# Design review of a minibinder against an Actinomycetes pyrophosphorylase

The target was a pyrophosphorylase from Actinomycetes, or possibly one domain of it. Its site was an extended, mostly helical surface, with aromatic and aliphatic side chains interspersed with glutamines and glutamates.

Target sequence: MMLIVSGLSGPGGVAVGGSMIVTLGVFMSRVLSTEQAKAAIGQVQSIITGGFTDQISALDAQGRVLSDPNVWDGPLAAEFRGSTWPETKAALDKAKEELEQLRGQLQKISQDIFSAGGGA

The binder had 91 residues and met the site mainly through its first two helices.

Starting sequence: NNGNISIEEIIERVNKFLIKFARINIRFVRRVKGIAERGDEAGKKAIKKVMLEIKEDAIELKSMIKNEEVKEEIDKLISEVDKVIDVIDSS

This is the structural model for those sequences.
């Protein structure tokens, strides 16, 4: 778990073509070449696969740890299990669904771009 | 170039998702702070362990992000986590 944090600390975090990236959110009006598009997709896929998925799973696991009466119990643990965690879990489950949709959309765009000329 | 969804649109949706995810964590941390303030030693110990994990994960996520608005939300999350740890360490 902690090694994932350390292994991604290079320039630009998940740097694929880092020097060619003009901060993806900063230069929105520029038309991307096919090579630039492939690099941007790879960067976003790496962020989703390496960062977001692990982070969502980690929070889910941590809420489950605090929900375990063998870890701690009593009225405040019951408050956590009865309201604090269920509310957070519901928001997290919805976020998991959204992340899977984003990942699927990226995969389709990647397939379309990598299959060159077939996307029209 | 072959659909209604551009790479720029996907990046924007990913950044919006990241802000939403950071806010889920912030809300969780704030609610857990209230429990930690009132908790016994076992609860405080368990919560601190979870807070340290959330902090490590937040730092890692921030290192992967270039969008300033997303980084600002992650910094807010780290600040909230530190407040919980401080409450626990002060008791």
């Amino acid at each position: 778990m902690m090694l994932i944090v350390s292994g991604l600390s290079g320039p630009g975090g998940v740097a694929v073509g880092g020097s060619m990236i003009v901060t993806l959110g900063v230069f929105m009006s520029r038309v991307l070449s096919t090579e630039q598009a492939k690099a941007a997709i790879g960067q976003v896929q790496s962020i989703i696969t390496g960062g977001f998925t692990d982070q969502i799973s980690a929070l889910d696991a941590q809420g489950r740890v605090l929900s375990d009466p063998n870890v701690w119990d009593g009225p405040l643990a019951a408050e956590f299990r009865g309201s604090t965690w269920p509310e957070t879990k519901a928001a997290l489950d919805k976020a998991k669904e959204e992340l899977e949709q984003l990942r699927g959309q990226l995969q389709k765009i990647s397939q379309d771009i990598f299959s060159a000329g077939g996307g029209a | 170039n072959n659909g209604n969804i551009s790479i720029e649109e996907i990046i924007e949706r990913v950044n919006k998702f990241l802000i939403k995810f950071a806010r889920i964590n912030i809300r969780f941390v704030r609610r857990v702070k209230g429990i930690a303030e009132r908790g016994d030693e076992a609860g405080k110990k368990a919560i601190k362990k979870v807070m340290l994990e959330i902090k490590e994960d937040a730092i890692e996520l921030k290192s992967m992000i270039k969008n300033e608005e997303v980084k600002e939300e992650i910094d807010k999350l780290i600040s909230e986590v530190d407040k919980v740890i401080d409450v626990i360490d002060s008791s």

All structures and binding outcomes described here were computed, and none was measured. Each step edited the parent sequence, meaning the best binder up to that point, and was compared with it.

1. The first step put aspartate in place of Glu60, a second-helix residue that only grazed target Gln55. The predicted effect was neutral, and the parent sequence stayed. Asp60 made no lasting contact, so shortening this acid probably gave up little.

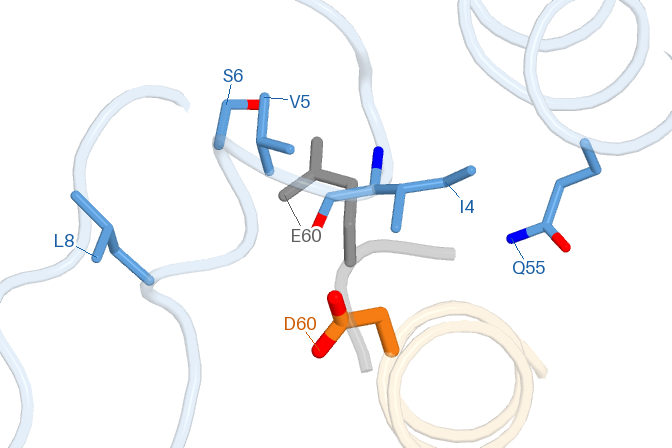
Aspartate (orange) in place of Glu60 (gray), with target residues including Gln55 in blue. Each close-up shows one of several predicted models, with close polar atoms joined by dashes; the text counts only contacts that most of the models share.

2. Two edits came together in the first helix: arginine in place of Phe17 and phenylalanine in place of Asn25. Phe17 had lain among target Phe52, Ile56, Ala95, Glu98, Leu99 and Leu102, while Asn25 had brushed Leu59. This variant was predicted to bind worse and was dropped. Arg17 formed a salt bridge with target Glu98 but otherwise kept only Leu99, and Phe25 met Gln55, Leu59 and Leu92. Removing a ring from a largely hydrophobic pocket was the likely cost, although the edits were not separated.

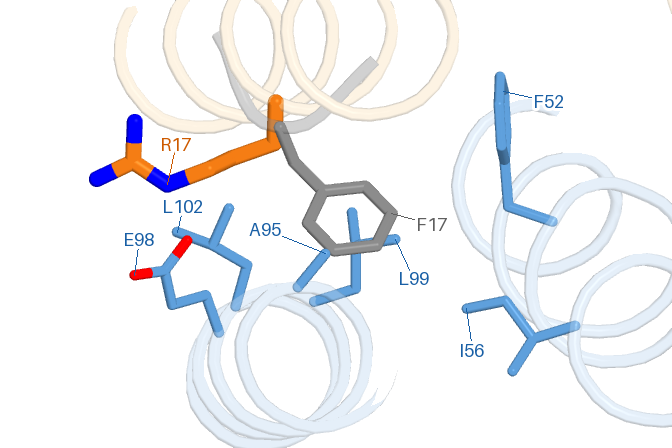
Arginine in place of Phe17, with target Phe52, Ile56, Ala95, Glu98, Leu99 and Leu102.

3. Threonine went in place of Asn2, which sat in the N-terminal loop without a stable target partner. Predicted binding was essentially unchanged, and the edit was not kept. Thr2 only skimmed target Gln105, suggesting a peripheral position.

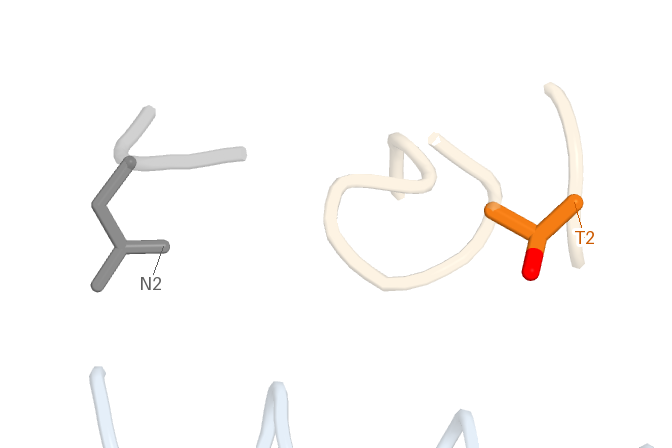
Threonine in place of Asn2, with the old binder laid onto the new pose and no target residue near enough to draw.

4. This step placed histidine in place of Phe28, whose ring reached from the first helix to target Leu59, Phe80, Trp85 and Thr88. The predicted effect was negative, so phenylalanine stayed. His28 lost target Leu59, kept the other partners and hydrogen-bonded to Thr88. A smaller, more polar ring probably suited this hydrophobic patch less well, despite the new bond.

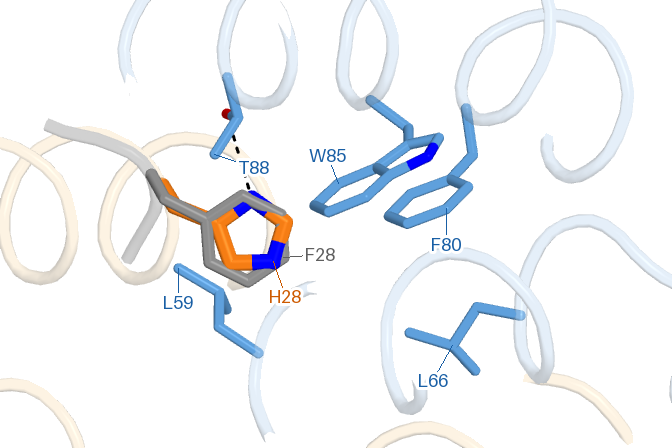
Histidine in place of Phe28, with target Leu59, Phe80, Trp85 and Thr88.

5. Leucine in place of Ile10 was paired with proline in place of Ala46. In the first helix, Ile10 had touched target Gln105, Leu106 and Ile109, and in the second, Ala46 had touched Trp72. The pair was predicted to bind better and became the parent sequence. Leu10 exchanged target Gln105 for Val44, and Pro46 added target Val71. Binder Asp40 also gained a hydrogen bond to target Trp72 and, with binder Ile35, reached target Leu76. Better hydrophobic fit at either end of the site may have helped, but neither edit could be credited alone.

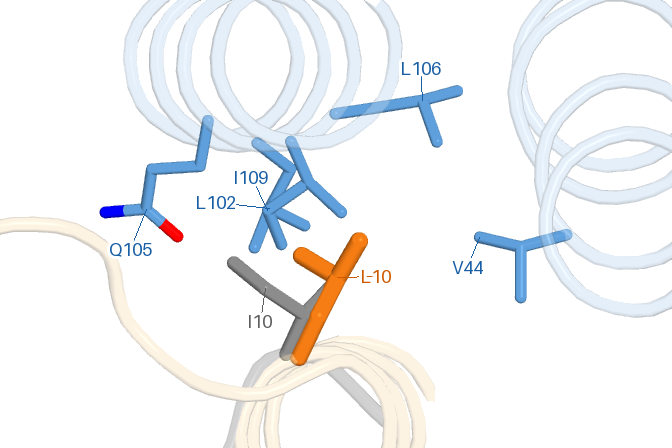
Leucine in place of Ile10, with target Val44, Gln105, Leu106 and Ile109.

6. Histidine went in place of Asn4, a loop residue hydrogen-bonded to target Asp112. The predicted effect was negligible, and the parent sequence stood. His4 preserved that bond and leaned on target Lys108, apparently doing much the same job as asparagine.

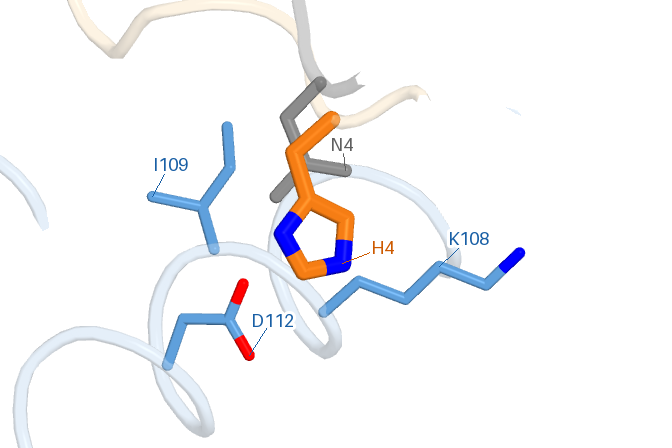
Histidine in place of Asn4, with target Lys108, Ile109 and Asp112.

7. The next edit was threonine in place of Leu18, a first-helix residue resting against target Phe52. Its predicted effect was positive, and it was carried forward. Thr18 still touched target Phe52, and binder Met64 gained contact with target Ile47. The smaller side chain may have let the helices settle more comfortably, though the contacts did not establish this.

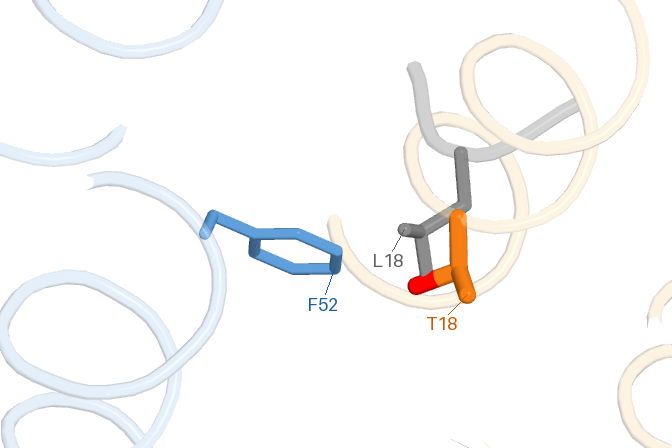
Threonine in place of Leu18, with target Phe52.

8. Glutamate was tried in place of Ile11, which made only glancing contact from the first helix with target Val44. The variant was predicted to bind about as well and was set aside. Glu11 just reached target Ala40 and Val44, so its charge probably escaped burial.

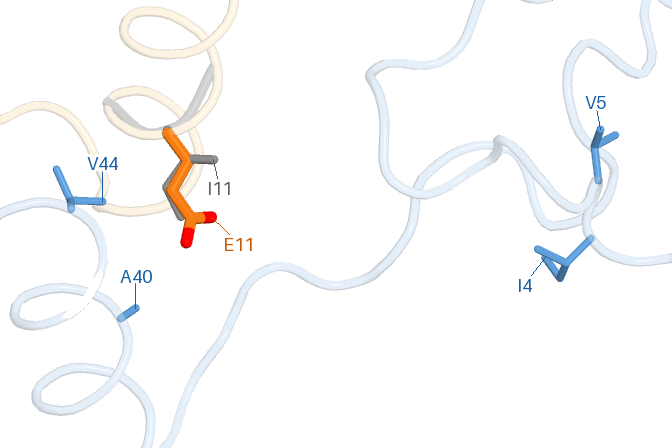
Glutamate in place of Ile11, with target residues including Ala40 and Val44.

9. Late in the first helix, leucine went in place of Ile35, which had contacted target Trp72, Leu76 and Phe80. The predicted effect was neutral, and isoleucine remained. Leu35 kept target Phe80 and traded the other two for Glu79, suggesting that this patch accepted more than one aliphatic shape.

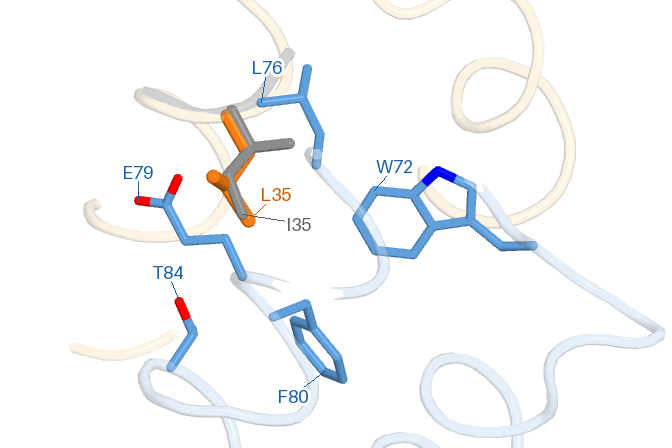
Leucine in place of Ile35, with target Trp72, Leu76, Glu79 and Phe80.

10. This step put arginine in place of Asn25, the first-helix residue lightly touching target Leu59. The design was predicted to bind better and replaced the parent sequence. Arg25 lay against target Leu59 and hydrogen-bonded to Gln55, while binder Val14 and Phe17 gained hydrophobic contacts. Arginine's long stem and polar tip plausibly suited a spot where a leucine adjoined a glutamine. Phenylalanine had also reached both in step 2, but the accompanying edit obscured its effect.

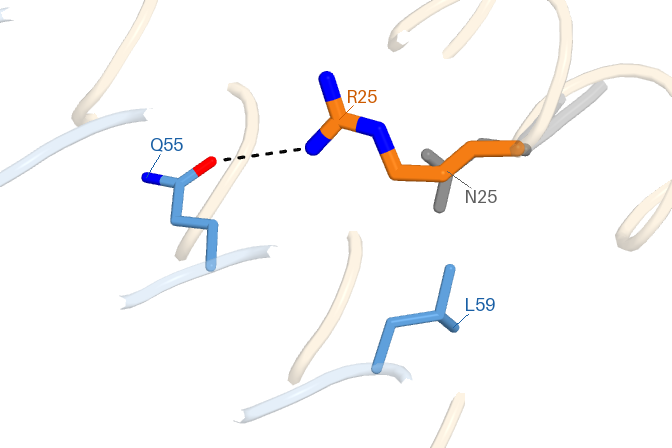
Arginine in place of Asn25, with target Gln55 and Leu59.

11. Midway along the first helix, lysine went in place of Phe21, which had nestled against target Gln55, Ile56 and Leu92. The predicted effect was strongly negative, and the edit was discarded. Lys21 touched target Phe52 and Ile56 but no longer Gln55 or Leu92. It probably both underfilled the ring's space and brought an unpaired charge into hydrophobic surroundings.

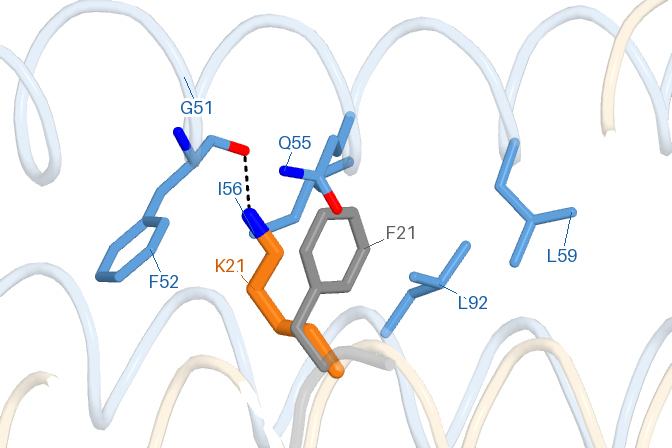
Lysine in place of Phe21, with target Phe52, Gln55, Ile56 and Leu92.

12. Methionine in place of Asn4 came with leucine in place of Ala42. In this parent sequence, loop residue Asn4 only grazed target Lys108, and Ala42 of the second helix brushed target Trp72 and Asp73. Predicted binding hardly moved, and neither edit was retained. Met4 rested on target Asp112, while Leu42 stayed as loosely engaged as alanine. Neither larger side chain appeared to find a hydrophobic pocket.

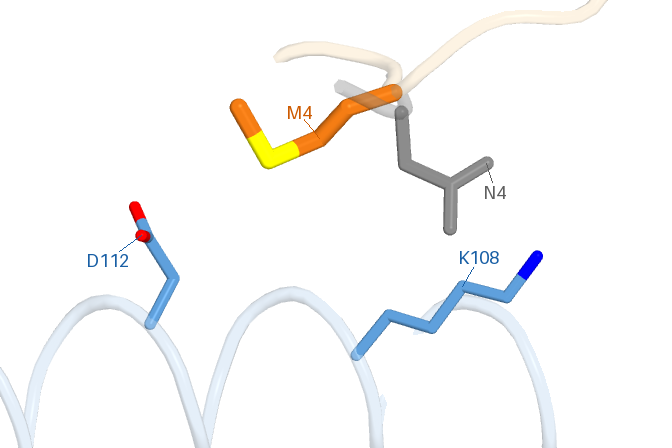
Methionine in place of Asn4, with target Lys108 and Asp112.

13. The first helix received tyrosine in place of Glu8 and glutamate in place of Arg31. Glu8 had skimmed target Leu32, whereas Arg31 had hydrogen-bonded to target Ser83 and Thr84 and formed a salt bridge with Glu87. The combined predicted effect was neutral, leaving the parent sequence in place. Tyr8 lay against target Arg30 and Leu32 and bonded to the Arg30 backbone. Glu31 still touched target Thr84 but brought a like charge near Glu87. A gain may have offset a loss, or both positions may have mattered little.

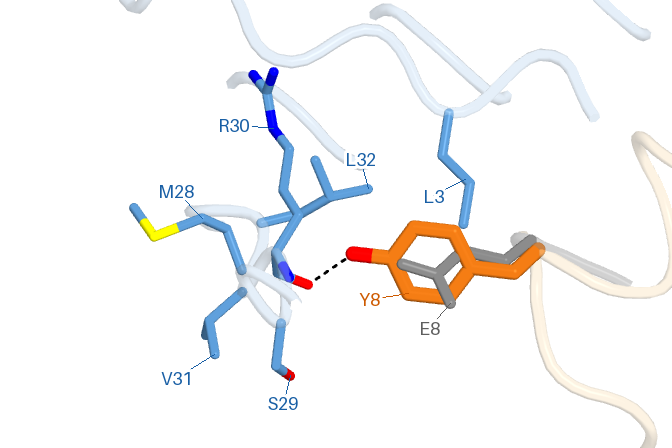
Tyrosine in place of Glu8, with target residues including Arg30 and Leu32.

14. Asparagine went in place of Lys20, which formed a salt bridge from the first helix to target Glu98. The variant was predicted to bind neither better nor worse and was not adopted. Asn20 scarcely reached the glutamate, implying that the bridge contributed little, as is common for ion pairs exposed to water.

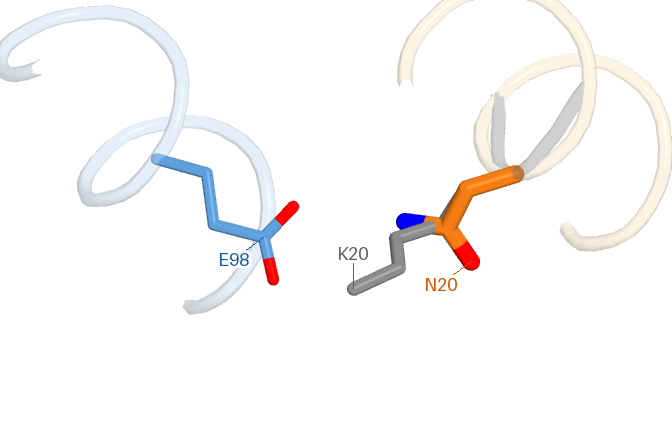
Asparagine in place of Lys20, with target Glu98.

15. Arginine in place of Lys20 was combined with valine in place of Ile35. The lysine had paired with target Glu98, and the isoleucine had touched target Trp72, Leu76 and Phe80. There was no appreciable predicted effect, and both edits were left behind. Arg20 maintained the salt bridge, while Val35 lost target Phe80. This agreed with the tolerance seen at these positions in steps 9 and 14.

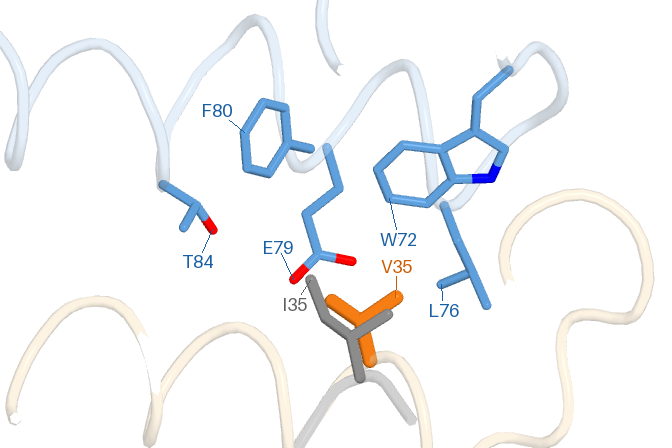
Valine in place of Ile35, with target Trp72, Leu76 and Phe80.

16. Glutamate in place of Arg38 accompanied serine in place of Val50. Arg38, in the first helix, had touched target Leu76 and paired with Glu79, and Val50, in the second, had contacted target Gln62 and Leu66. Predicted binding was about level, so the parent sequence stayed. Glu38 kept target Leu76 without the salt bridge, and Ser50 exchanged its packing for a hydrogen bond to target Gln62. That bond and new contacts by binder Ile24 and Glu53 may have balanced the losses.

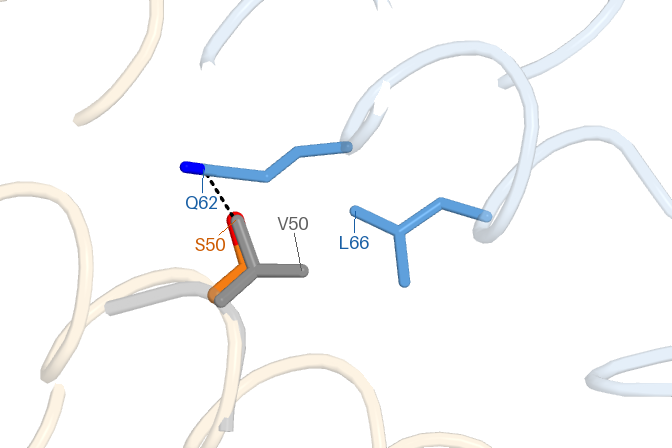
Serine in place of Val50, with target Gln62 and Leu66.

The best variant overall came from step 10 and carried Leu10, Thr18, Arg25 and Pro46. It was predicted to bind far better than the starting sequence, and its interface was modelled with confidence.

Final sequence: NNGNISIEELIERVNKFTIKFARIRIRFVRRVKGIAERGDEAGKKPIKKVMLEIKEDAIELKSMIKNEEVKEEIDKLISEVDKVIDVIDSS

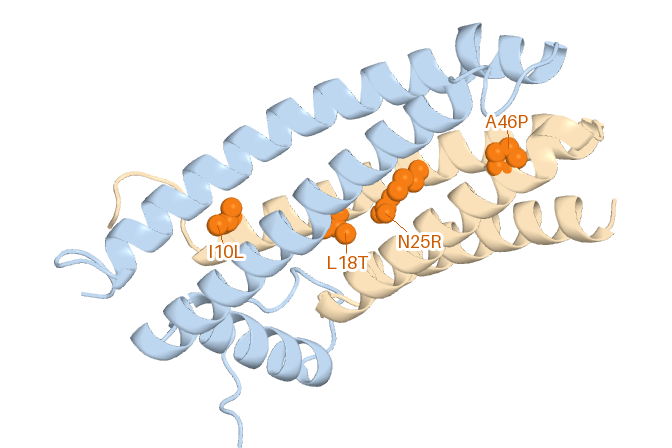
The final complex, with the target pale blue, the binder pale orange and side chains that differ from the start as orange spheres.

Against this target, the predictions favored three phenylalanines along the binder's first helix. Phe17 faced target Phe52, Ile56, Leu99 and Leu102, Phe21 faced target Ile56 and Leu92, and Phe28 faced target Leu59, Phe80 and Trp85. Beside that core, they favored the smaller threonine at binder position 18, against target Phe52, and a long hydrogen-bonding arginine at 25, spanning target Leu59 and Gln55. Binder Leu10 and Pro46 were favored as a pair, covering nonpolar patches at opposite ends of the site.

Binder position 35 accepted different aliphatic side chains, and the salt bridges from 20, 31 and 38 appeared negotiable, although the last two were removed only alongside other edits. The edits at peripheral positions 2, 4, 11, 42 and 60 brought no predicted gain. The main thing to avoid was a charged or polar side chain at binder position 17, 21 or 28: every variant carrying one was predicted to bind worse, most severely with lysine at 21.